Engineer: How does a binder grip a sheet of strands where valines, isoleucines and tiny glycines lie among charged side chains? That is the problem posed by this site on a curlin-associated protein from Alphaproteobacteria.

Target: MLKRSLLAASLGLAVLALAPTAHAQSRNSIEIRQSGYANELAARVDGHRNRLSLEQRGVRQFISTLQDGTRNGAQVSQEGGDNQAGLSQQGRRNRVVIGQEGWLNDAFSSQSGYGNVVGVAQIGEGHQAITHQEGSNNALGVIQIGRGQFTDVHQSGSGNVTLVIQGGF

Starting minibinder: DKPIKVEVDLEKFGALFKSDADEIEVEFKLYNMNEKHAKDFARFIKRIVLGAAPLSDDPDEFEYEFDLFKKPEYYLFIVKRRRR

Here is the predicted structure of the unmutated complex.
Amino acid sequence: MLKRSLLAASLGLAVLALAPTAHAQSRNSIEIRQSGYANELAARVDGHRNRLSLEQRGVRQFISTLQDGTRNGAQVSQEGGDNQAGLSQQGRRNRVVIGQEGWLNDAFSSQSGYGNVVGVAQIGEGHQAITHQEGSNNALGVIQIGRGQFTDVHQSGSGNVTLVIQGGF
Amino acid sequence: DKPIKVEVDLEKFGALFKSDADEIEVEFKLYNMNEKHAKDFARFIKRIVLGAAPLSDDPDEFEYEFDLFKKPEYYLFIVKRRRR
Repeated sequence: MLKRSLLAASLGLAVLALAPTAHAQSRNSIEIRQSGYANELAARVDGHRNRLSLEQRGVRQFISTLQDGTRNGAQVSQEGGDNQAGLSQQGRRNRVVIGQEGWLNDAFSSQSGYGNVVGVAQIGEGHQAITHQEGSNNALGVIQIGRGQFTDVHQSGSGNVTLVIQGGF
Repeated sequence: DKPIKVEVDLEKFGALFKSDADEIEVEFKLYNMNEKHAKDFARFIKRIVLGAAPLSDDPDEFEYEFDLFKKPEYYLFIVKRRRR
């Protein structure tokens, strides 16, 4: 067993190599709730004080997340089936909220910089939303209701505000 | 068959995420939505606002209120933010 082997080798030297670092290491918060069948998620959080909350309810849904930096926040909630969500946050104090209710909805959001905010809501079937933010303090909302709405939004700069609302039954 | 239409002041909506103002009120007028659509819209906006609100050292700095009202030709959804 690796632990027994390390302990046996740890007179002076291996004890230093295995000594716990100070309790002030990376303090990220990750909450995951999964229910239903064949739901999958992968999450990577690098850095400090990042927050991640993932919830899946239903069948064959997929989440992939990457946070790299400090005080980034992300929430993803999926209900239904065959929904896919991806997000990537790099920098500080960026925030993503993605909600998908229904079937075959696809969302991907990327943020690079400081204080950027994006919210994506997809209600219904077959929606696709792609968002990219670069810079500082940009705000973006995407709301898709009904069937088959597509948007691809790119924000760069500082202080820009965009709200895209698409829908029809 | 009418497409969904939403009227909102984008500057006020953006202020929920960028401004330190003591009070912010944002009105959404939701046209061509039935009750279920309007409730779903309201719930997702509430989720976005609460989840994307500025992260601060004082989680009680702001107080939020969300109200949805039926009007003759649209639903009115109101988001209020007030410093406590």

Analyst: It has to cover nonpolar surface while accommodating those charges, and this binder starts out using mainly two helices. All structures and binding effects here are computational predictions, with no experimental measurements.

Engineer: Binder Ala53, in helix 2, grazes target Arg95. Does A53M show enhanced predicted affinity over the start?

Analyst: No, comparable. Met53 finds no lasting contact, which may explain why. Elsewhere, binder Arg47 gains a salt bridge to target Glu101 and binder Leu55 meets target Arg51, without net benefit. The start remains the running best.

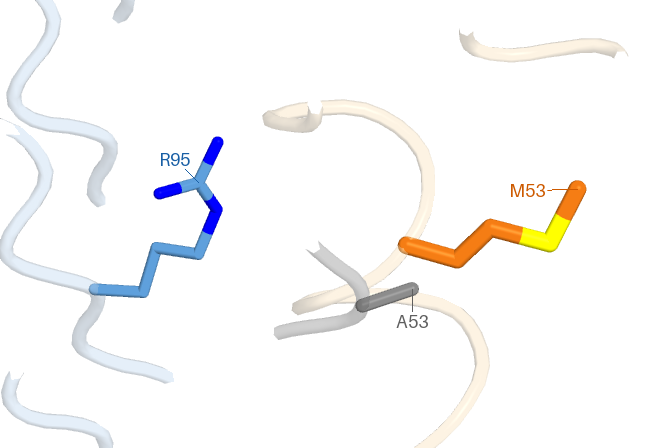
A53M near target Arg95, with the old side chain gray, the new one orange and target residues blue. These views use one predicted model apiece and draw its polar contacts as dashes; only those that persist from model to model count as bonds in the text.

Engineer: Binder Gly14, in helix 1, brushes target Val161. Is G14N predicted to bind more strongly or more weakly than the running best?

Analyst: More weakly. No reliable pose emerges, so I can only infer that a side chain crowds the helix against the sheet.

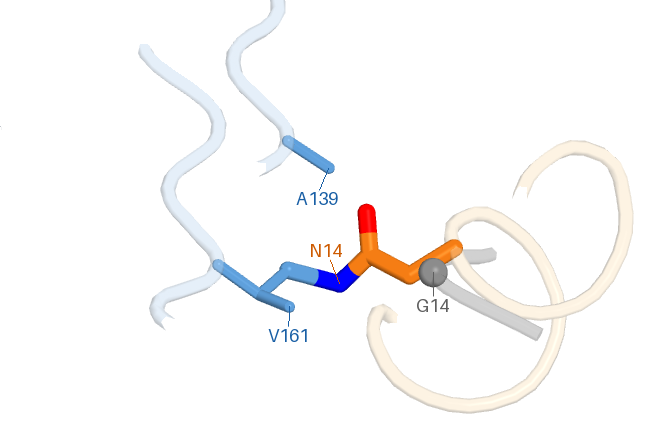
G14N beside target Ala139 and Val161.

Engineer: In the binder's loops, Ile4 rests on target Ile145 and Gly167, while Val8 skims target Leu163. With I4Y/V8A, would modelled binding get stronger?

Analyst: No, it would stay about the same. Tyr4 keeps those partners and adds target Phe169, Ala8 loses touch, and binder Arg47 pairs with target Glu101. The mutations could each be neutral or could cancel.

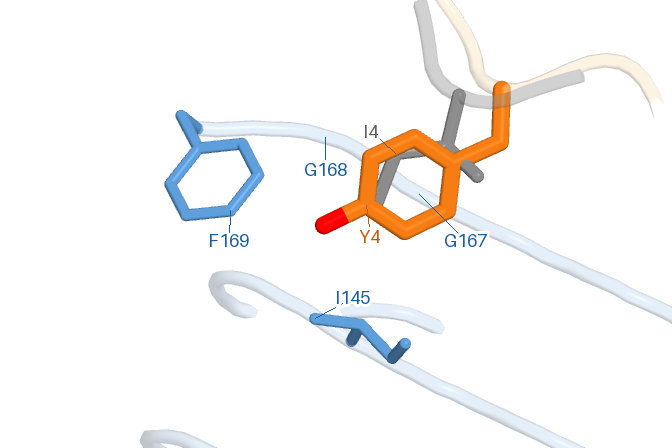
I4Y with target Ile145, Gly167, Gly168 and Phe169.

Engineer: Binder Ile48, in helix 2, lies against target Val97 and Gly119. Categorise I48L: affinity-enhancing, reducing or neutral.

Analyst: Neutral, as predicted. Leu48 covers the same residues, although binder Ile45 leaves target Ile143. Either branched shape seems acceptable.

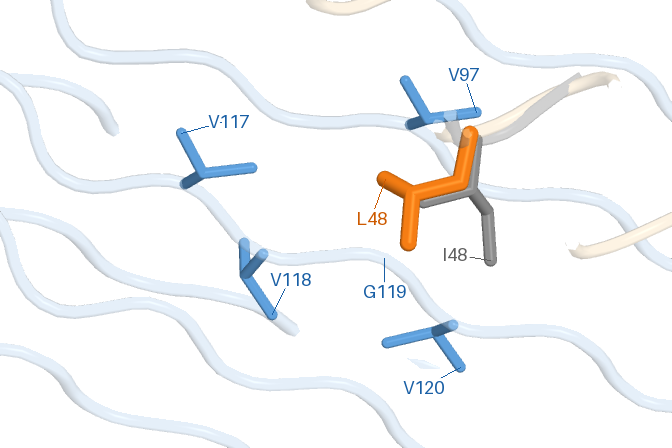
I48L near target Val97, Val117 and Gly119.

Engineer: Binder Arg43, in helix 2, forms a salt bridge with target Glu101. Should I expect R43E to boost binding?

Analyst: No, expect a decline. The pose is uncertain, but the mutation plausibly turns attraction to Glu101 into repulsion.

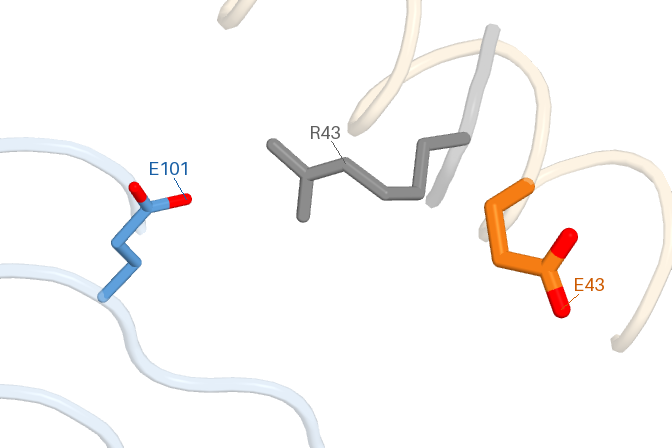
R43E with target Glu101.

Engineer: Back at binder Val8, on the fringe of target Leu163, does V8F lose or gain affinity against the running best?

Analyst: It loses predicted affinity. The binder cannot be placed with confidence; perhaps a rigid ring fits poorly in this loop.

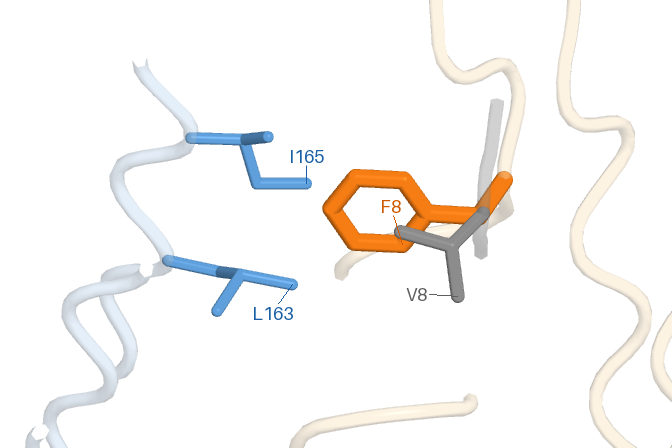
V8F near target Leu163 and Ile165.

Engineer: In binder helix 2, His37 contacts target Phe169 and Arg47 leans on target Val97. Does H37D/R47K enhance computed affinity?

Analyst: No, it is comparable. Asp37 still meets Phe169, and Lys47 hydrogen-bonds to target Ser77. Keeping that packing and a positive charge may be enough to break even.

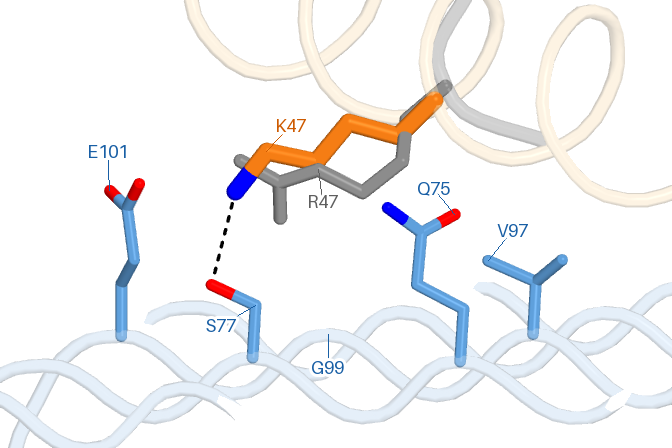
R47K among target Ser77, Val97 and Glu101.

Engineer: R43N puts a neutral amide in place of binder Arg43, the partner of target Glu101. Is that a stronger binder or a weaker one?

Analyst: A weaker one in the prediction, again without a dependable pose. Since neutral and acidic replacements both suffer, losing arginine's charge and reach probably matters even without repulsion.

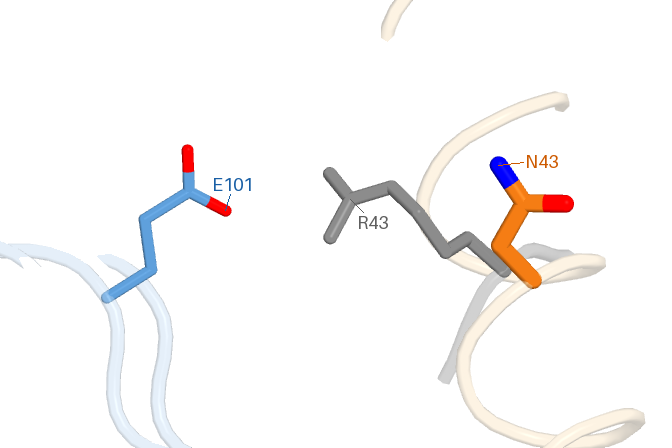
R43N with target Glu101.

Engineer: If the binder carried G14R, replacing the glycine beside target Val161, would binding get stronger?

Analyst: No, it is predicted to weaken instead. The contacts are unresolved, but asparagine and arginine both faring worse suggests a shortage of room. The start is still the running best.

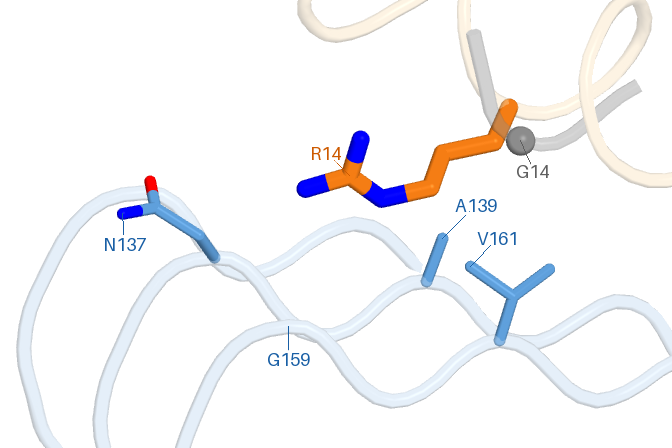
G14R near target Asn137, Ala139, Gly159 and Val161.

Engineer: Binder Pro54, in helix 2, lightly touches target Arg93 and Arg95. How would you categorise P54E?

Analyst: Affinity-enhancing, by a large predicted margin, and this design becomes the running best. Glu54 makes a backbone hydrogen bond to target Arg51. Binder Phe17 gains one to target Arg95, binder Arg47 bridges to target Glu101, and binder Leu55 settles on target Gly73. Binder Asp40 escapes the like charge of Glu101, while binder Arg47 and Ile48 leave target Val97.

Proline constrains the backbone and lacks an amide hydrogen, so removing it may let the helix reseat. An acid may also suit this arginine-rich edge.

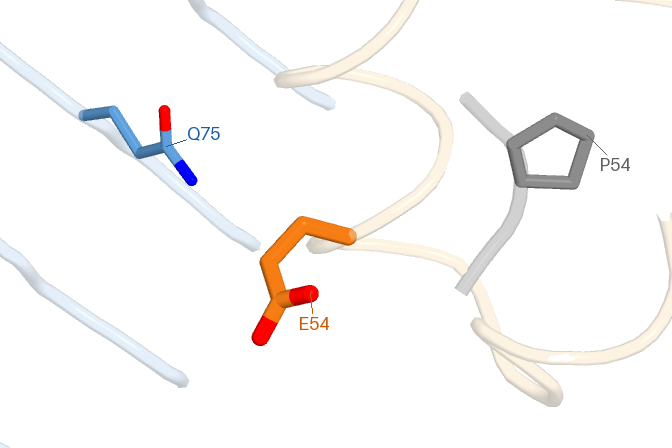
P54E near target Gln75, with the old binder laid onto the new pose.

Engineer: Binder Arg47 now lies over target Gly99 and pairs with Glu101. Should I expect a boost from R47L?

Analyst: No, expect a decline. Leu47 reaches target Val97 but has no salt bridge. Binder Phe44 also parts from Glu101, and binder Leu55 from target Gln75. Nonpolar packing seems a poor substitute for positive charge here.

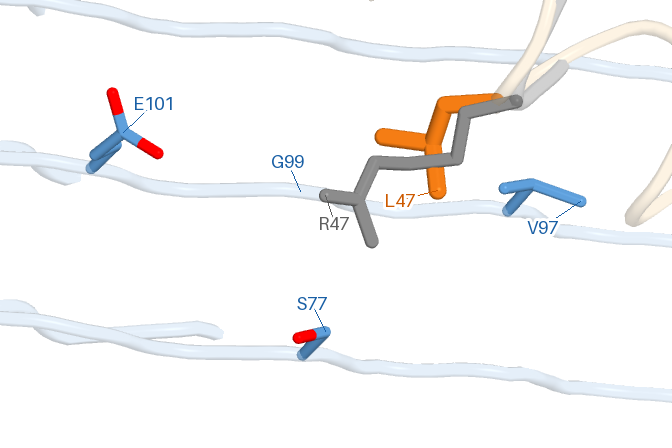
R47L among target Ser77, Val97, Gly99 and Glu101.

Engineer: Binder Lys18, in helix 1, touches target Asn137 and hydrogen-bonds to the backbone of target Gly159. Does K18G lose or gain predicted affinity?

Analyst: Neither. Gly18 holds no steady contact, so the lysine's interactions apparently add little, perhaps because water competes for its hydrogen bond.

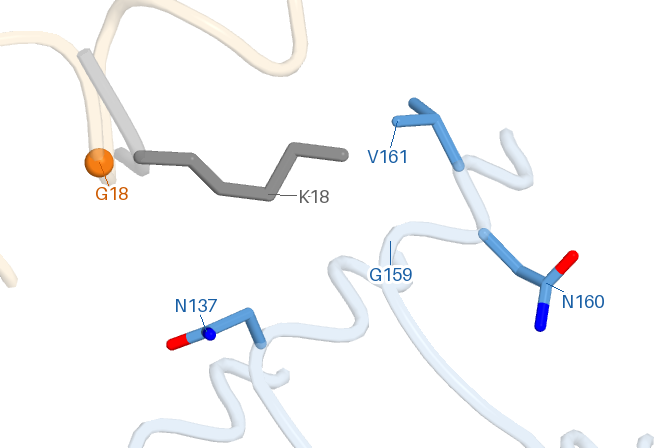
K18G beside target Asn137 and Gly159.

Engineer: Binder Leu10, in helix 1, sits on target Val161. Does L10F show enhanced predicted affinity over the running best?

Analyst: No, greatly diminished. Phe10 contacts target Leu163 instead. Both side chains are hydrophobic, so shape is the likely problem: the ring may keep the helix from seating properly.

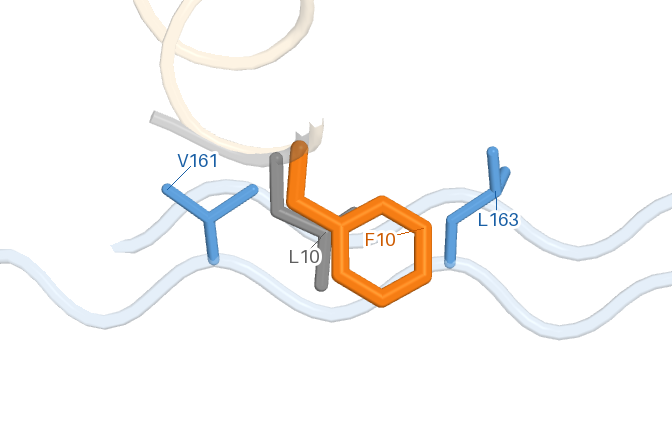
L10F with target Val161 and Leu163.

Engineer: In the running best, which carries only P54E, binder Ile4 just grazes target Gly167. Does I4F make a stronger binder or a weaker one?

Analyst: A stronger one, as modelled, and it becomes the running best. Phe4 spreads over target Ile145, Gly167 and Gly168, though binder His37 leaves target Phe169. Glycines expose backbone that probably suits a flat ring. The earlier tyrosine came with V8A and without P54E, so it is no direct comparison.

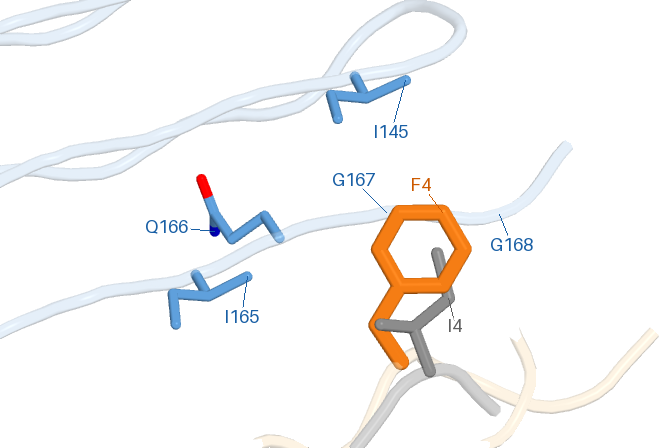
I4F with target Ile145, Gly167 and Gly168.

Engineer: Binder Lys18 still engages target Asn137 and Gly159, and binder Phe44, in helix 2, covers target Glu101, Ala121 and Ile123. Would K18F/F44A strengthen binding?

Analyst: Yes, predicted binding gets stronger, and both mutations join the running best. Phe18 lies across target Val117, Asn137, Asn138 and Ala139, while Ala44 meets target Ile143. Binder Asp40 gains target Ile145, and binder Glu54 and Leu55 lose their contacts with target Gln75. The new ring may bury more surface and the alanine may let helix 2 sit closer, but neither mutation is assessed alone.

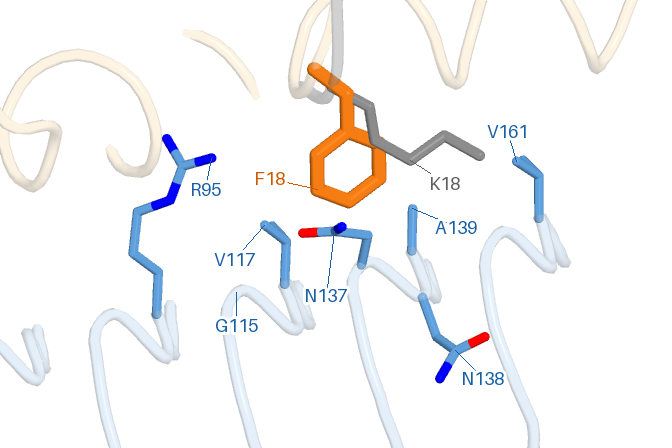
K18F among target Val117, Asn137, Asn138 and Ala139.

Engineer: Binder Ala15, in helix 1, has no stable target contact, while binder Arg47 retains target Gly99 and Glu101. Categorise A15R/R47K.

Analyst: Affinity-neutral in the prediction, so it is not kept. Arg15 finds no partner, and Lys47 only skims target Gln75, Ser77, Val97 and Gly99. Set beside R47L, this hints that positive charge nearby matters more than that particular salt bridge, though the second mutation clouds the inference.

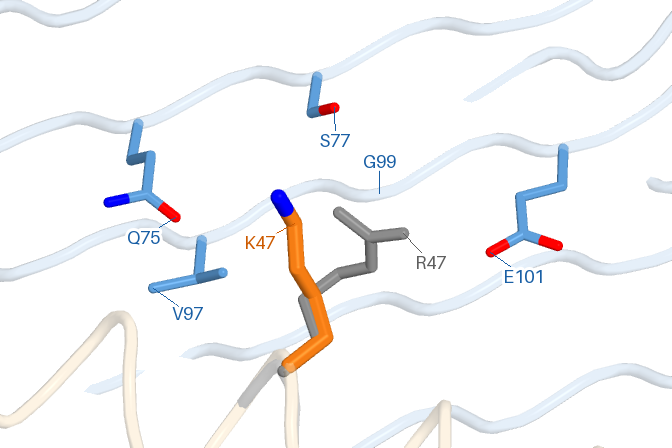
R47K near target Gln75, Ser77, Val97, Gly99 and Glu101.

Engineer: Binder Val8 still hardly reaches target Leu163. Should I expect V8M to boost binding?

Analyst: No, expect no change. Met8 does rest against Leu163. Its flexible chain may fit where a ring struggles, but the added contact brings no evident benefit, so valine stays.

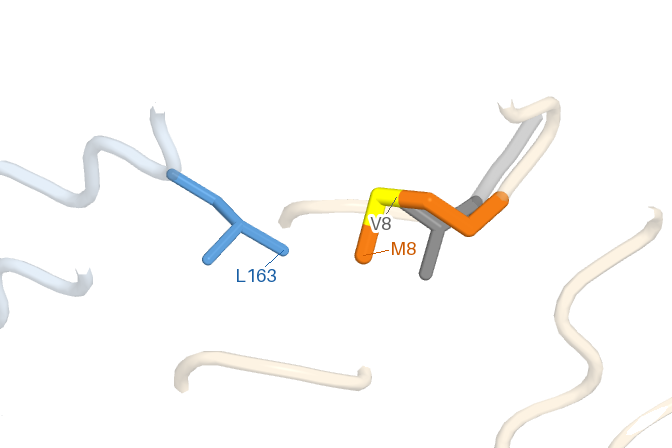
V8M beside target Leu163.

Engineer: Which design is best overall?

Analyst: The one carrying I4F/K18F/F44A/P54E. It is predicted to bind far better than the start, with a confidently modelled interface.

Its sequence: DKPFKVEVDLEKFGALFFSDADEIEVEFKLYNMNEKHAKDFARAIKRIVLGAAELSDDPDEFEYEFDLFKKPEYYLFIVKRRRR

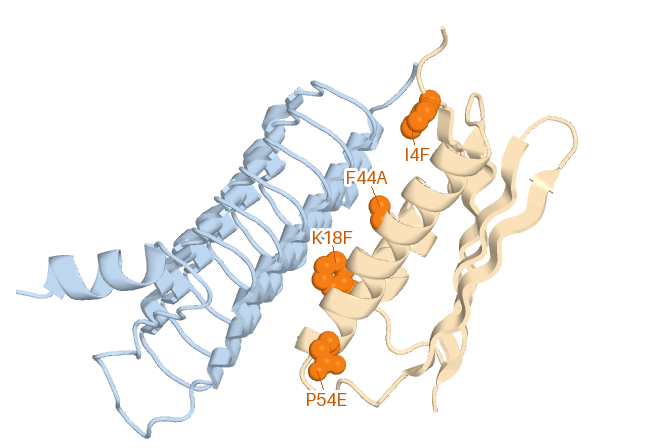
The final complex, with the target pale blue, the binder pale orange and the side chains changed by I4F/K18F/F44A/P54E as orange spheres.

Engineer: What does this target want from a binder?

Analyst: The predictions favor well-fitted nonpolar coverage of the sheet. Binder Val6, Leu10 and Phe13 cover target Ile165, Val161 and Leu163 respectively; binder Phe41 and Ile45 share target Ile143; and binder Phe17 and Ile48 lie on target Val117 and Gly119. Phenylalanine at binder position 4 suits the target's glycine loop, and binder Phe18 with Ala44 is favored as a pair.

Around that core, they favor complementary charge: binder Arg43 and a positive residue at 47 near target Glu101, with binder Asp57 beside target Arg93. Glutamate in place of binder Pro54 gives the largest predicted gain, possibly through the backbone as much as the charge.

On the binder, they argue against enlarging Gly14, putting phenylalanine at 8 or 10, or removing the positive charge at 43 or 47.